Biochemist: What is the target, and where does the binder sit on it?

Structural biologist: It is a carrier domain-containing protein from Actinomycetes, possibly just one domain of it. The site is largely helical, with exposed hydrophobic side chains among many acidic ones.

Biochemist: The target sequence is: MVGVPITYEAVVDGIRVGVSRAKGVALAPEDITDSTPLWSADELGQPCLALDSLDVLELIVFLEDEYGWDLPESSIDAYDCKSVGDLATMVIEHMRGKP

The starting minibinder, 68 residues long, is: PSPRERRIMRQILAIEIKYFRLGQREVRRVKKLYAGTGDRAAMRATMRRAINELGRQMDREIRRARAQ

This is the structural model for those sequences.
Amino acid sequence: MVGVPITYEAVVDGIRVGVSRAKGVALAPEDITDSTPLWSADELGQPCLALDSLDVLELIVFLEDEYGWDLPESSIDAYDCKSVGDLATMVIEHMRGKP
Amino acid sequence: PSPRERRIMRQILAIEIKYFRLGQREVRRVKKLYAGTGDRAAMRATMRRAINELGRQMDREIRRARAQ
Repeated sequence: MVGVPITYEAVVDGIRVGVSRAKGVALAPEDITDSTPLWSADELGQPCLALDSLDVLELIVFLEDEYGWDLPESSIDAYDCKSVGDLATMVIEHMRGKP
Repeated sequence: PSPRERRIMRQILAIEIKYFRLGQREVRRVKKLYAGTGDRAAMRATMRRAINELGRQMDREIRRARAQ
């Protein structure tokens, strides 16, 4: 597992596992999609993860500690993300586009 | 925005980044403190209190920066 190239799919799965751990609930792969809202149901009524700011802090710590992903200080941008896909993109861009 | 306003905006961003890092440190500290206890509810409650206190400290620093 160590040294496997980071992929968008791996980040989405890491977010699922991390949210499951932070909230103490089981999340199967089918319970989450790229469009799953992080904070609140969207206007279409799509179920959300209902994260709060502590959940996000725990998630970021989890991703760094369990996967060894070195998320830069700009990961504070996680609070501006709206969906799982937004968050995964933020993470992958930080990991790939580091100067 | 004026040069002064731009400086204050940069200062506020620096404060927010500071408290995000402090929040991460607090999460790690509390996870270590409760390691081996199995009491996730107590761990979360302790984290929540620490994070809420950091939030109040951050709000005060931001207010001071805006008042300059």

How do they meet?

Structural biologist: The binder's first helix lays Phe20, Gln24 and Val27 across a surface that includes the target's Leu57 and Val61. Its second helix sets Met47 and Ile51 against the target's Leu54 and Leu57. Around these, binder arginines pair with target carboxylates. All structures and binding effects here are computed estimates, with no experimental test behind them.

Biochemist: Call the best design so far the reference, beginning with this one. What does Arg44Phe do, in the binder's second helix?

Structural biologist: The predicted effect is strongly negative. Arg44 rests on the target's Leu54 and forms salt bridges with its Asp55 and Glu58. Phenylalanine has no charge to offer those acids, and the binder adopts a different pose, with the ring against the target's Glu64 and Asp65.

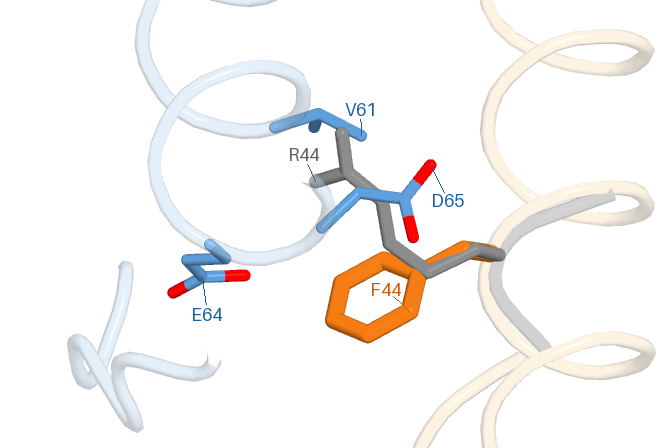
Arg44Phe with the old binder laid onto the new pose, showing the old side chain in gray, the new one in orange, and target residues Val61, Glu64 and Asp65 in blue. The close-ups each come from a single predicted structure, whose polar contacts are dashed; the text counts only contacts that most of the models share.

Biochemist: And Met47Gln, a turn along that helix?

Structural biologist: It scores below the reference. Methionine lies against the target's Leu54 and Glu58, whereas glutamine keeps only Leu54. The binder's Val27 picks up the target's Leu57, but a polar amide probably suits position 47 less well than a hydrophobic thioether.

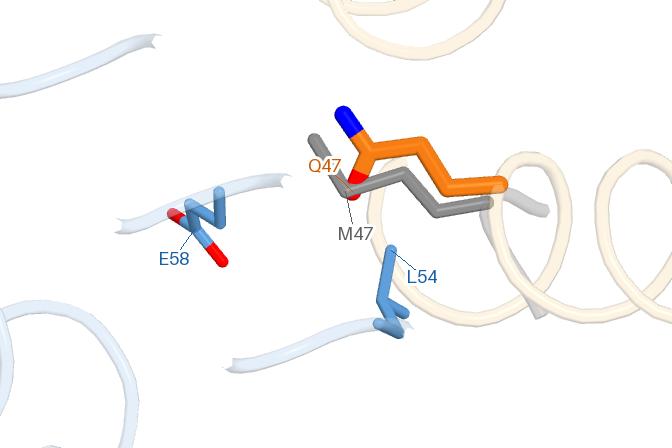
Met47Gln with target residues Leu54 and Glu58.

Biochemist: What about Arg21Ile, in the first helix?

Structural biologist: That is predicted to be very damaging. Arg21 touches the target's Glu73 and pairs with its charge. Short, branched isoleucine cannot make that pair, but this design has no reliable placement on the target, so its contacts are unknown.

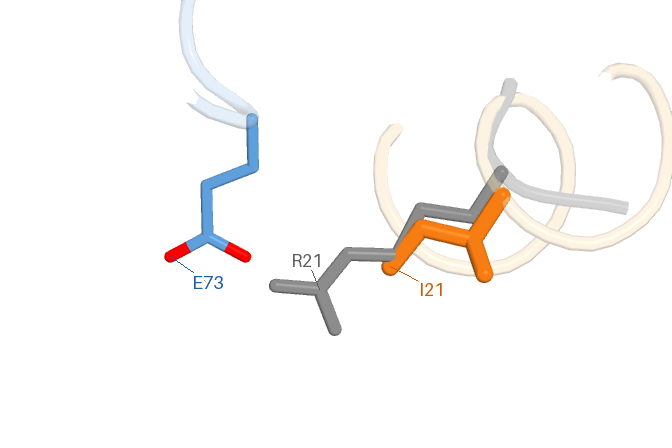
Arg21Ile laid onto the earlier design's pose, with target residue Glu73.

Biochemist: How does Arg48Glu fare, in the second helix?

Structural biologist: It is predicted to be tolerated, with no clear gain, so the reference stays. Glutamate keeps the contact with the target's Leu54 but loses the salt bridge to its Asp52, which the binder's Arg44 takes up, perhaps in compensation. The binder's Arg21 and Arg40 also lose their salt bridges.

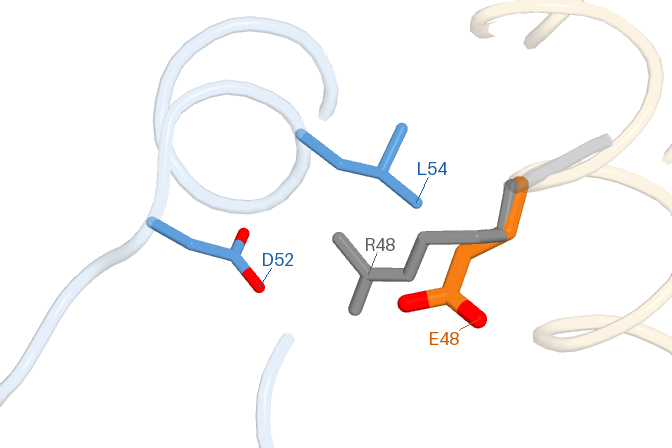
Arg48Glu with target residues Asp52 and Leu54.

Biochemist: What happens with Met47Lys?

Structural biologist: The predicted effect is negative. The binder docks differently, and instead of meeting the target's Leu54 and Glu58, the lysine touches its Val61 and pairs with its Asp65. A new salt bridge need not be a gain when the whole arrangement changes with it.

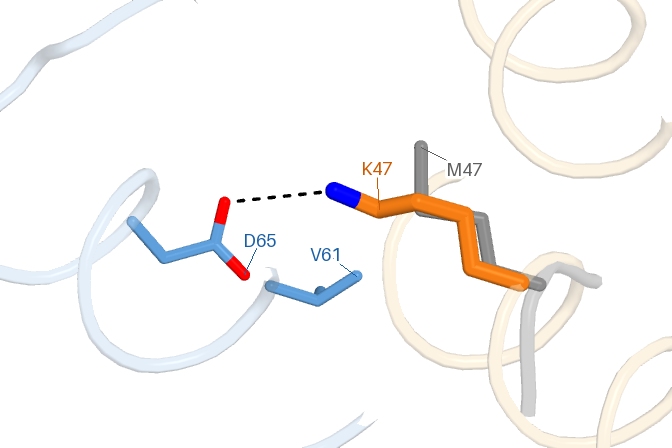
Met47Lys with target residues Val61 and Asp65, the old binder laid onto the new pose.

Biochemist: And Arg44Leu?

Structural biologist: It scores far below the reference, and no dependable pose emerges. Leucine could in principle lean on the target's Leu54, but cannot replace the salt bridges to its Asp55 and Glu58. Together with the phenylalanine design, this suggests that hydrophobic bulk is no substitute for charge here.

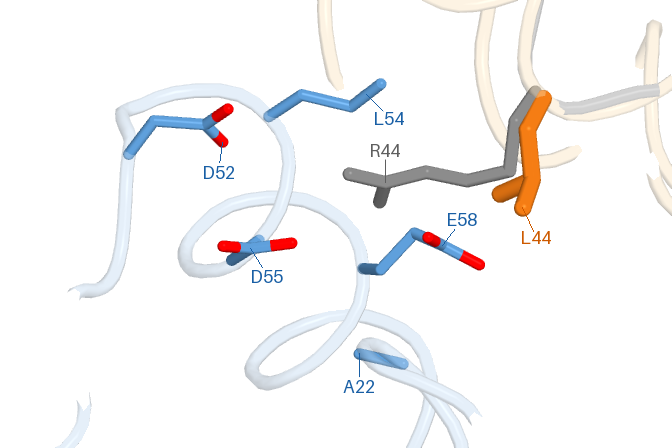
Arg44Leu laid onto the earlier design's pose, with target residues Ala22, Asp52, Leu54, Asp55 and Glu58.

Biochemist: What does Arg48Ile do?

Structural biologist: It is predicted to be damaging. Isoleucine gives up the salt bridge to the target's Asp52 and only grazes its Leu54. Salt bridges elsewhere change just as they do with glutamate, so the difference may lie in the poorer reach to that leucine.

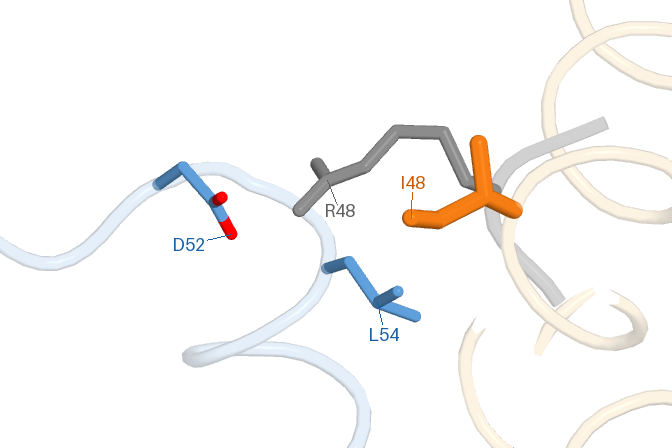
Arg48Ile with target residues Asp52 and Leu54.

Biochemist: How about Gly23Asn, in the first helix?

Structural biologist: The predicted effect is neutral, and the edit is not kept. Asparagine settles against the target's Leu57, which glycine hardly reaches. Gains and losses elsewhere may cancel: for example, the binder's Gln24 gains a hydrogen bond to the target's Glu64, while the binder's Arg40 loses its salt bridge to the target's Glu58.

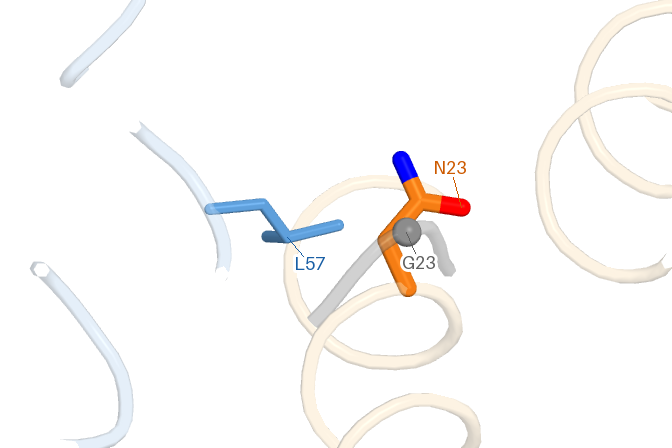
Gly23Asn with target residue Leu57.

Biochemist: And Arg21Asn?

Structural biologist: That scores far below the reference. The pose changes, and asparagine holds neither the target's Glu73 nor anything else steadily. Since polar and hydrophobic replacements both fare badly, arginine's length, charge or both probably matter.

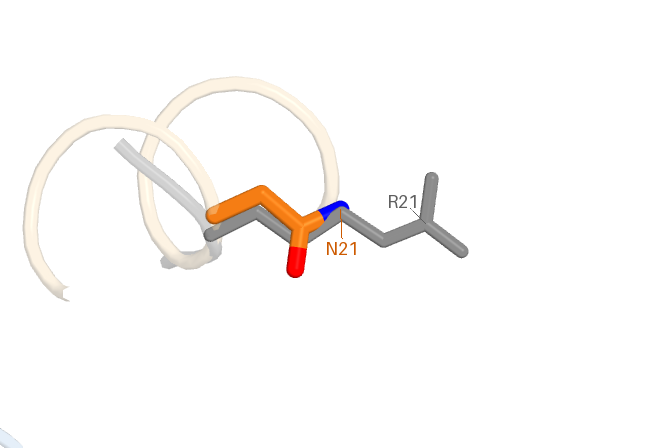
Arg21Asn with the old binder laid onto the new pose and no target residue near enough to draw.

Biochemist: What is the prediction for Met47Ile?

Structural biologist: The predicted effect is strongly negative. Methionine's fit against the target's Leu54 and Glu58 gives way to a complex too uncertain to interpret. Isoleucine is hydrophobic too, so shape may be the issue: it branches next to the backbone and lacks methionine's flexible reach.

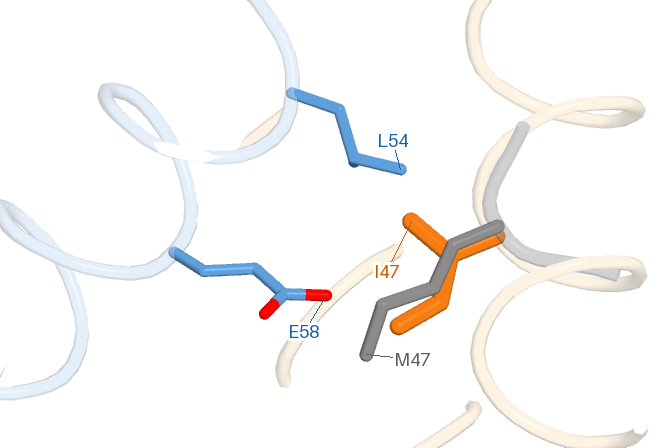
Met47Ile with target residues Leu54 and Glu58.

Biochemist: What about Val30Ile, in the first helix?

Structural biologist: It scores about level with the reference, which stays. Neither side chain makes lasting contact with the target. The binder's Arg21 loses its hold on the target's Glu73 here without evident cost, so that salt bridge alone cannot explain why replacing Arg21 is so costly.

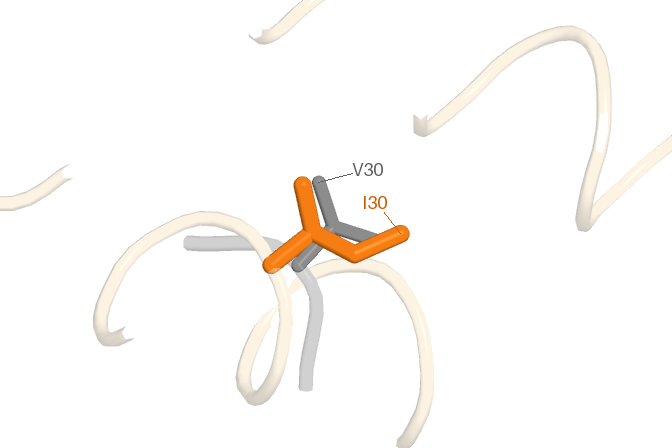
Val30Ile, with no target residue near enough to draw.

Biochemist: And Ile17Met, earlier in that helix?

Structural biologist: It is predicted to be highly damaging. Ile17 sits against the target's Glu73, and with methionine the binder cannot be placed with confidence. The modest original contact does not explain so large an effect.

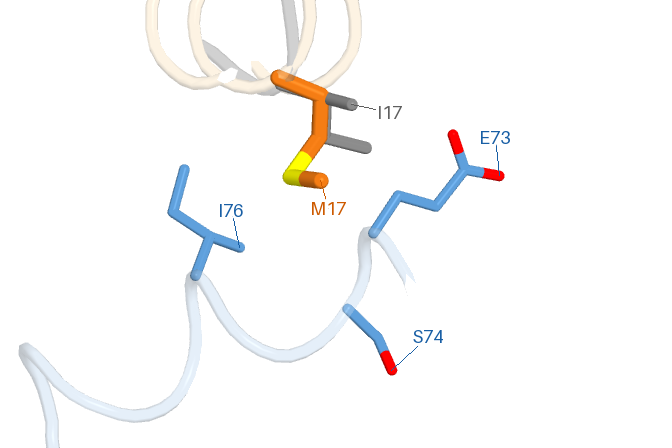
Ile17Met laid onto the earlier design's pose, with target residues Glu73, Ser74 and Ile76.

Biochemist: How does Met47Tyr compare?

Structural biologist: It scores far below the reference. The pose shifts, and tyrosine meets the target's Val61 instead of its Leu54 and Glu58. The binder's Arg44 comes off that leucine, and its Arg40 loses its bonds to the target's Ala22 backbone and Glu58. The ring is plausibly too bulky for methionine's place.

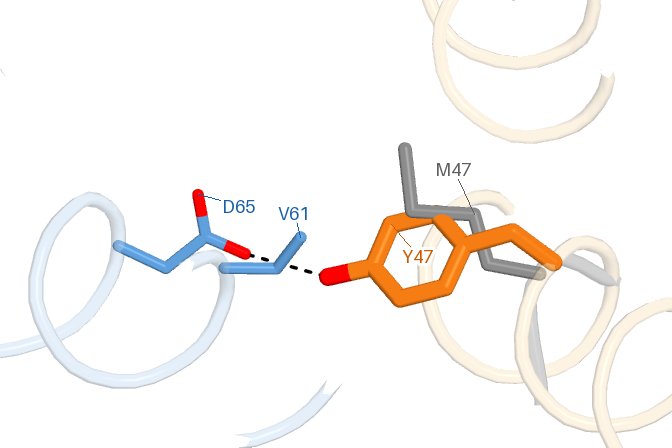
Met47Tyr with target residues Val61 and Asp65, the old binder laid onto the new pose.

Biochemist: What about Ile51Glu, in the second helix?

Structural biologist: The predicted effect is positive, and this design becomes the reference. Isoleucine touches only the target's Leu57. Glutamate keeps that contact, adds the target's Leu54 and hydrogen-bonds to its Ser53. It seems to suit the edge of the hydrophobic patch, with a carbon stem for the leucines and a polar tip for the serine. The binder's Arg44 also gains a salt bridge to the target's Asp52.

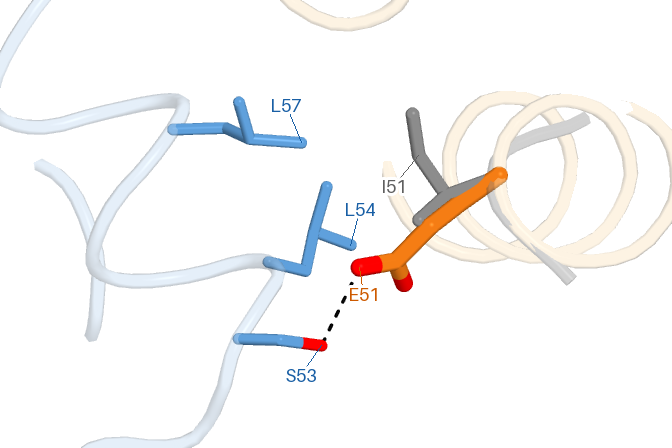
Ile51Glu with target residues Ser53, Leu54 and Leu57.

Biochemist: With Glu51 carried forward, what does Arg48Gly do?

Structural biologist: It scores below the new reference. Glycine cannot pair with the target's Asp52 and scarcely brushes its Leu54, although the binder's Ile17 gains contact with the target's Ile76. As with isoleucine at position 48, uncovering the leucine is a likely cost, and glycine may also loosen the helix.

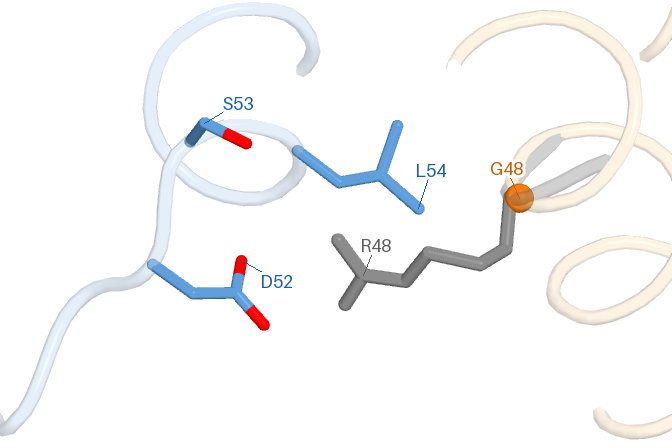
Arg48Gly with target residues Asp52, Ser53 and Leu54.

Biochemist: And Gln24Phe, in the first helix?

Structural biologist: The predicted effect is negative. Glutamine rests on the target's Val61, while phenylalanine reaches its Leu57 and Ile60 as well, and the binder's Lys31 gains a salt bridge to the target's Asp65. These contacts look favorable and do not account for the outcome.

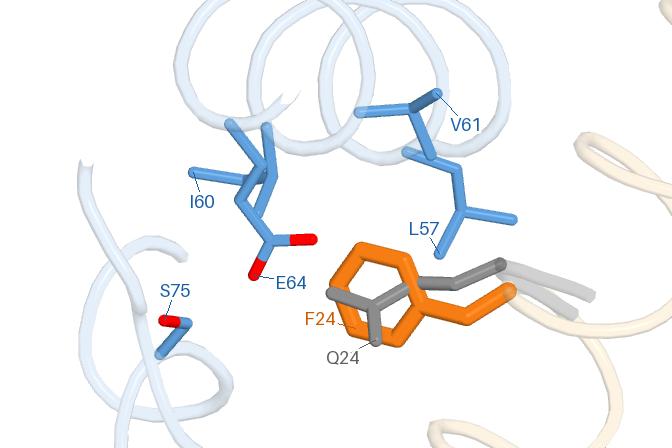
Gln24Phe with target residues Leu57, Ile60, Val61 and Glu64.

Biochemist: What about Gln24Lys?

Structural biologist: It is predicted to be advantageous, and joins Glu51 in the reference. Lysine keeps the contact with the target's Val61 and adds a salt bridge to its Glu64, which neutral glutamine cannot make and which probably explains the gain. Elsewhere, the binder's Phe20 trades the target's Tyr79 for its Glu73 and Ser74.

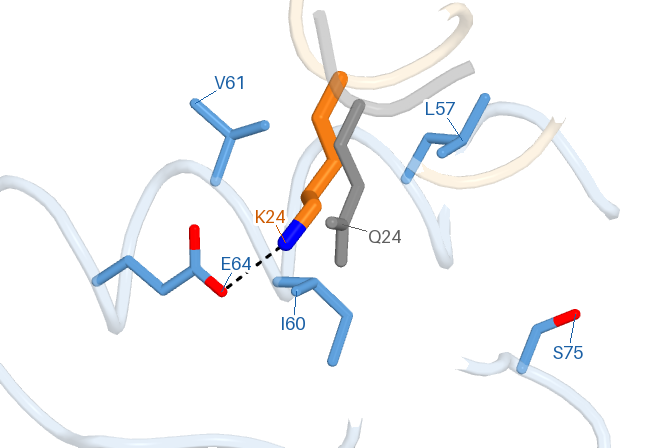
Gln24Lys with target residues Leu57, Ile60, Val61 and Glu64.

Biochemist: Which design is best overall?

Structural biologist: Ile51Glu + Gln24Lys, which scores far above the start and has a confidently predicted interface. Its sequence is: PSPRERRIMRQILAIEIKYFRLGKREVRRVKKLYAGTGDRAAMRATMRRAENELGRQMDREIRRARAQ

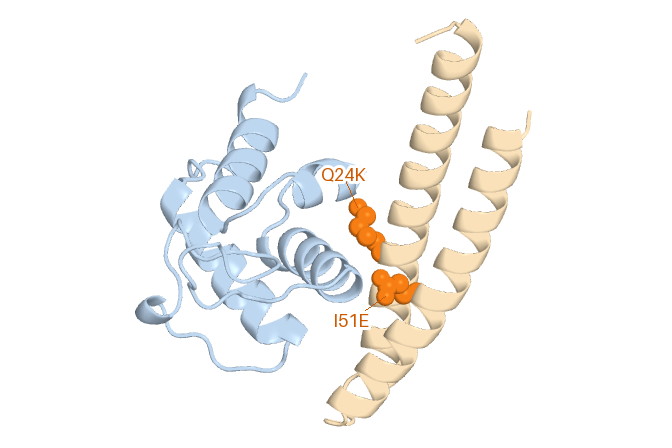
The final complex, with the target in pale blue, the binder in pale orange, and the side chains from Ile51Glu + Gln24Lys as orange spheres.

Biochemist: So what does this target want from a binder?

Structural biologist: The predictions favor hydrophobic cover for the target's Leu54, Leu57, Ile60 and Val61, supplied by the binder's Phe20, Val27 and Met47. Position 47 appears to need a slender, flexible, nonpolar chain, since glutamine, lysine, isoleucine and tyrosine all score below methionine.

Around that core, they favor long side chains that combine packing with a polar bond: the binder's Lys24 toward the target's Glu64, its Arg44 among the target's Asp52, Asp55 and Glu58, and its Glu51 at the target's Ser53. The binder's Arg28 and Arg40 pair with acids too, though their importance, like that of Phe20 and Val27, is inferred from contacts alone. At position 48, reaching the target's Leu54 seems to count for more than charge.

The predictions also favor keeping the binder's Ile17 and Arg21, for reasons the contacts leave unclear. They argue against hydrophobic replacements at 44, isoleucine or glycine at 48, and phenylalanine at 24, even though that ring touches more of the target.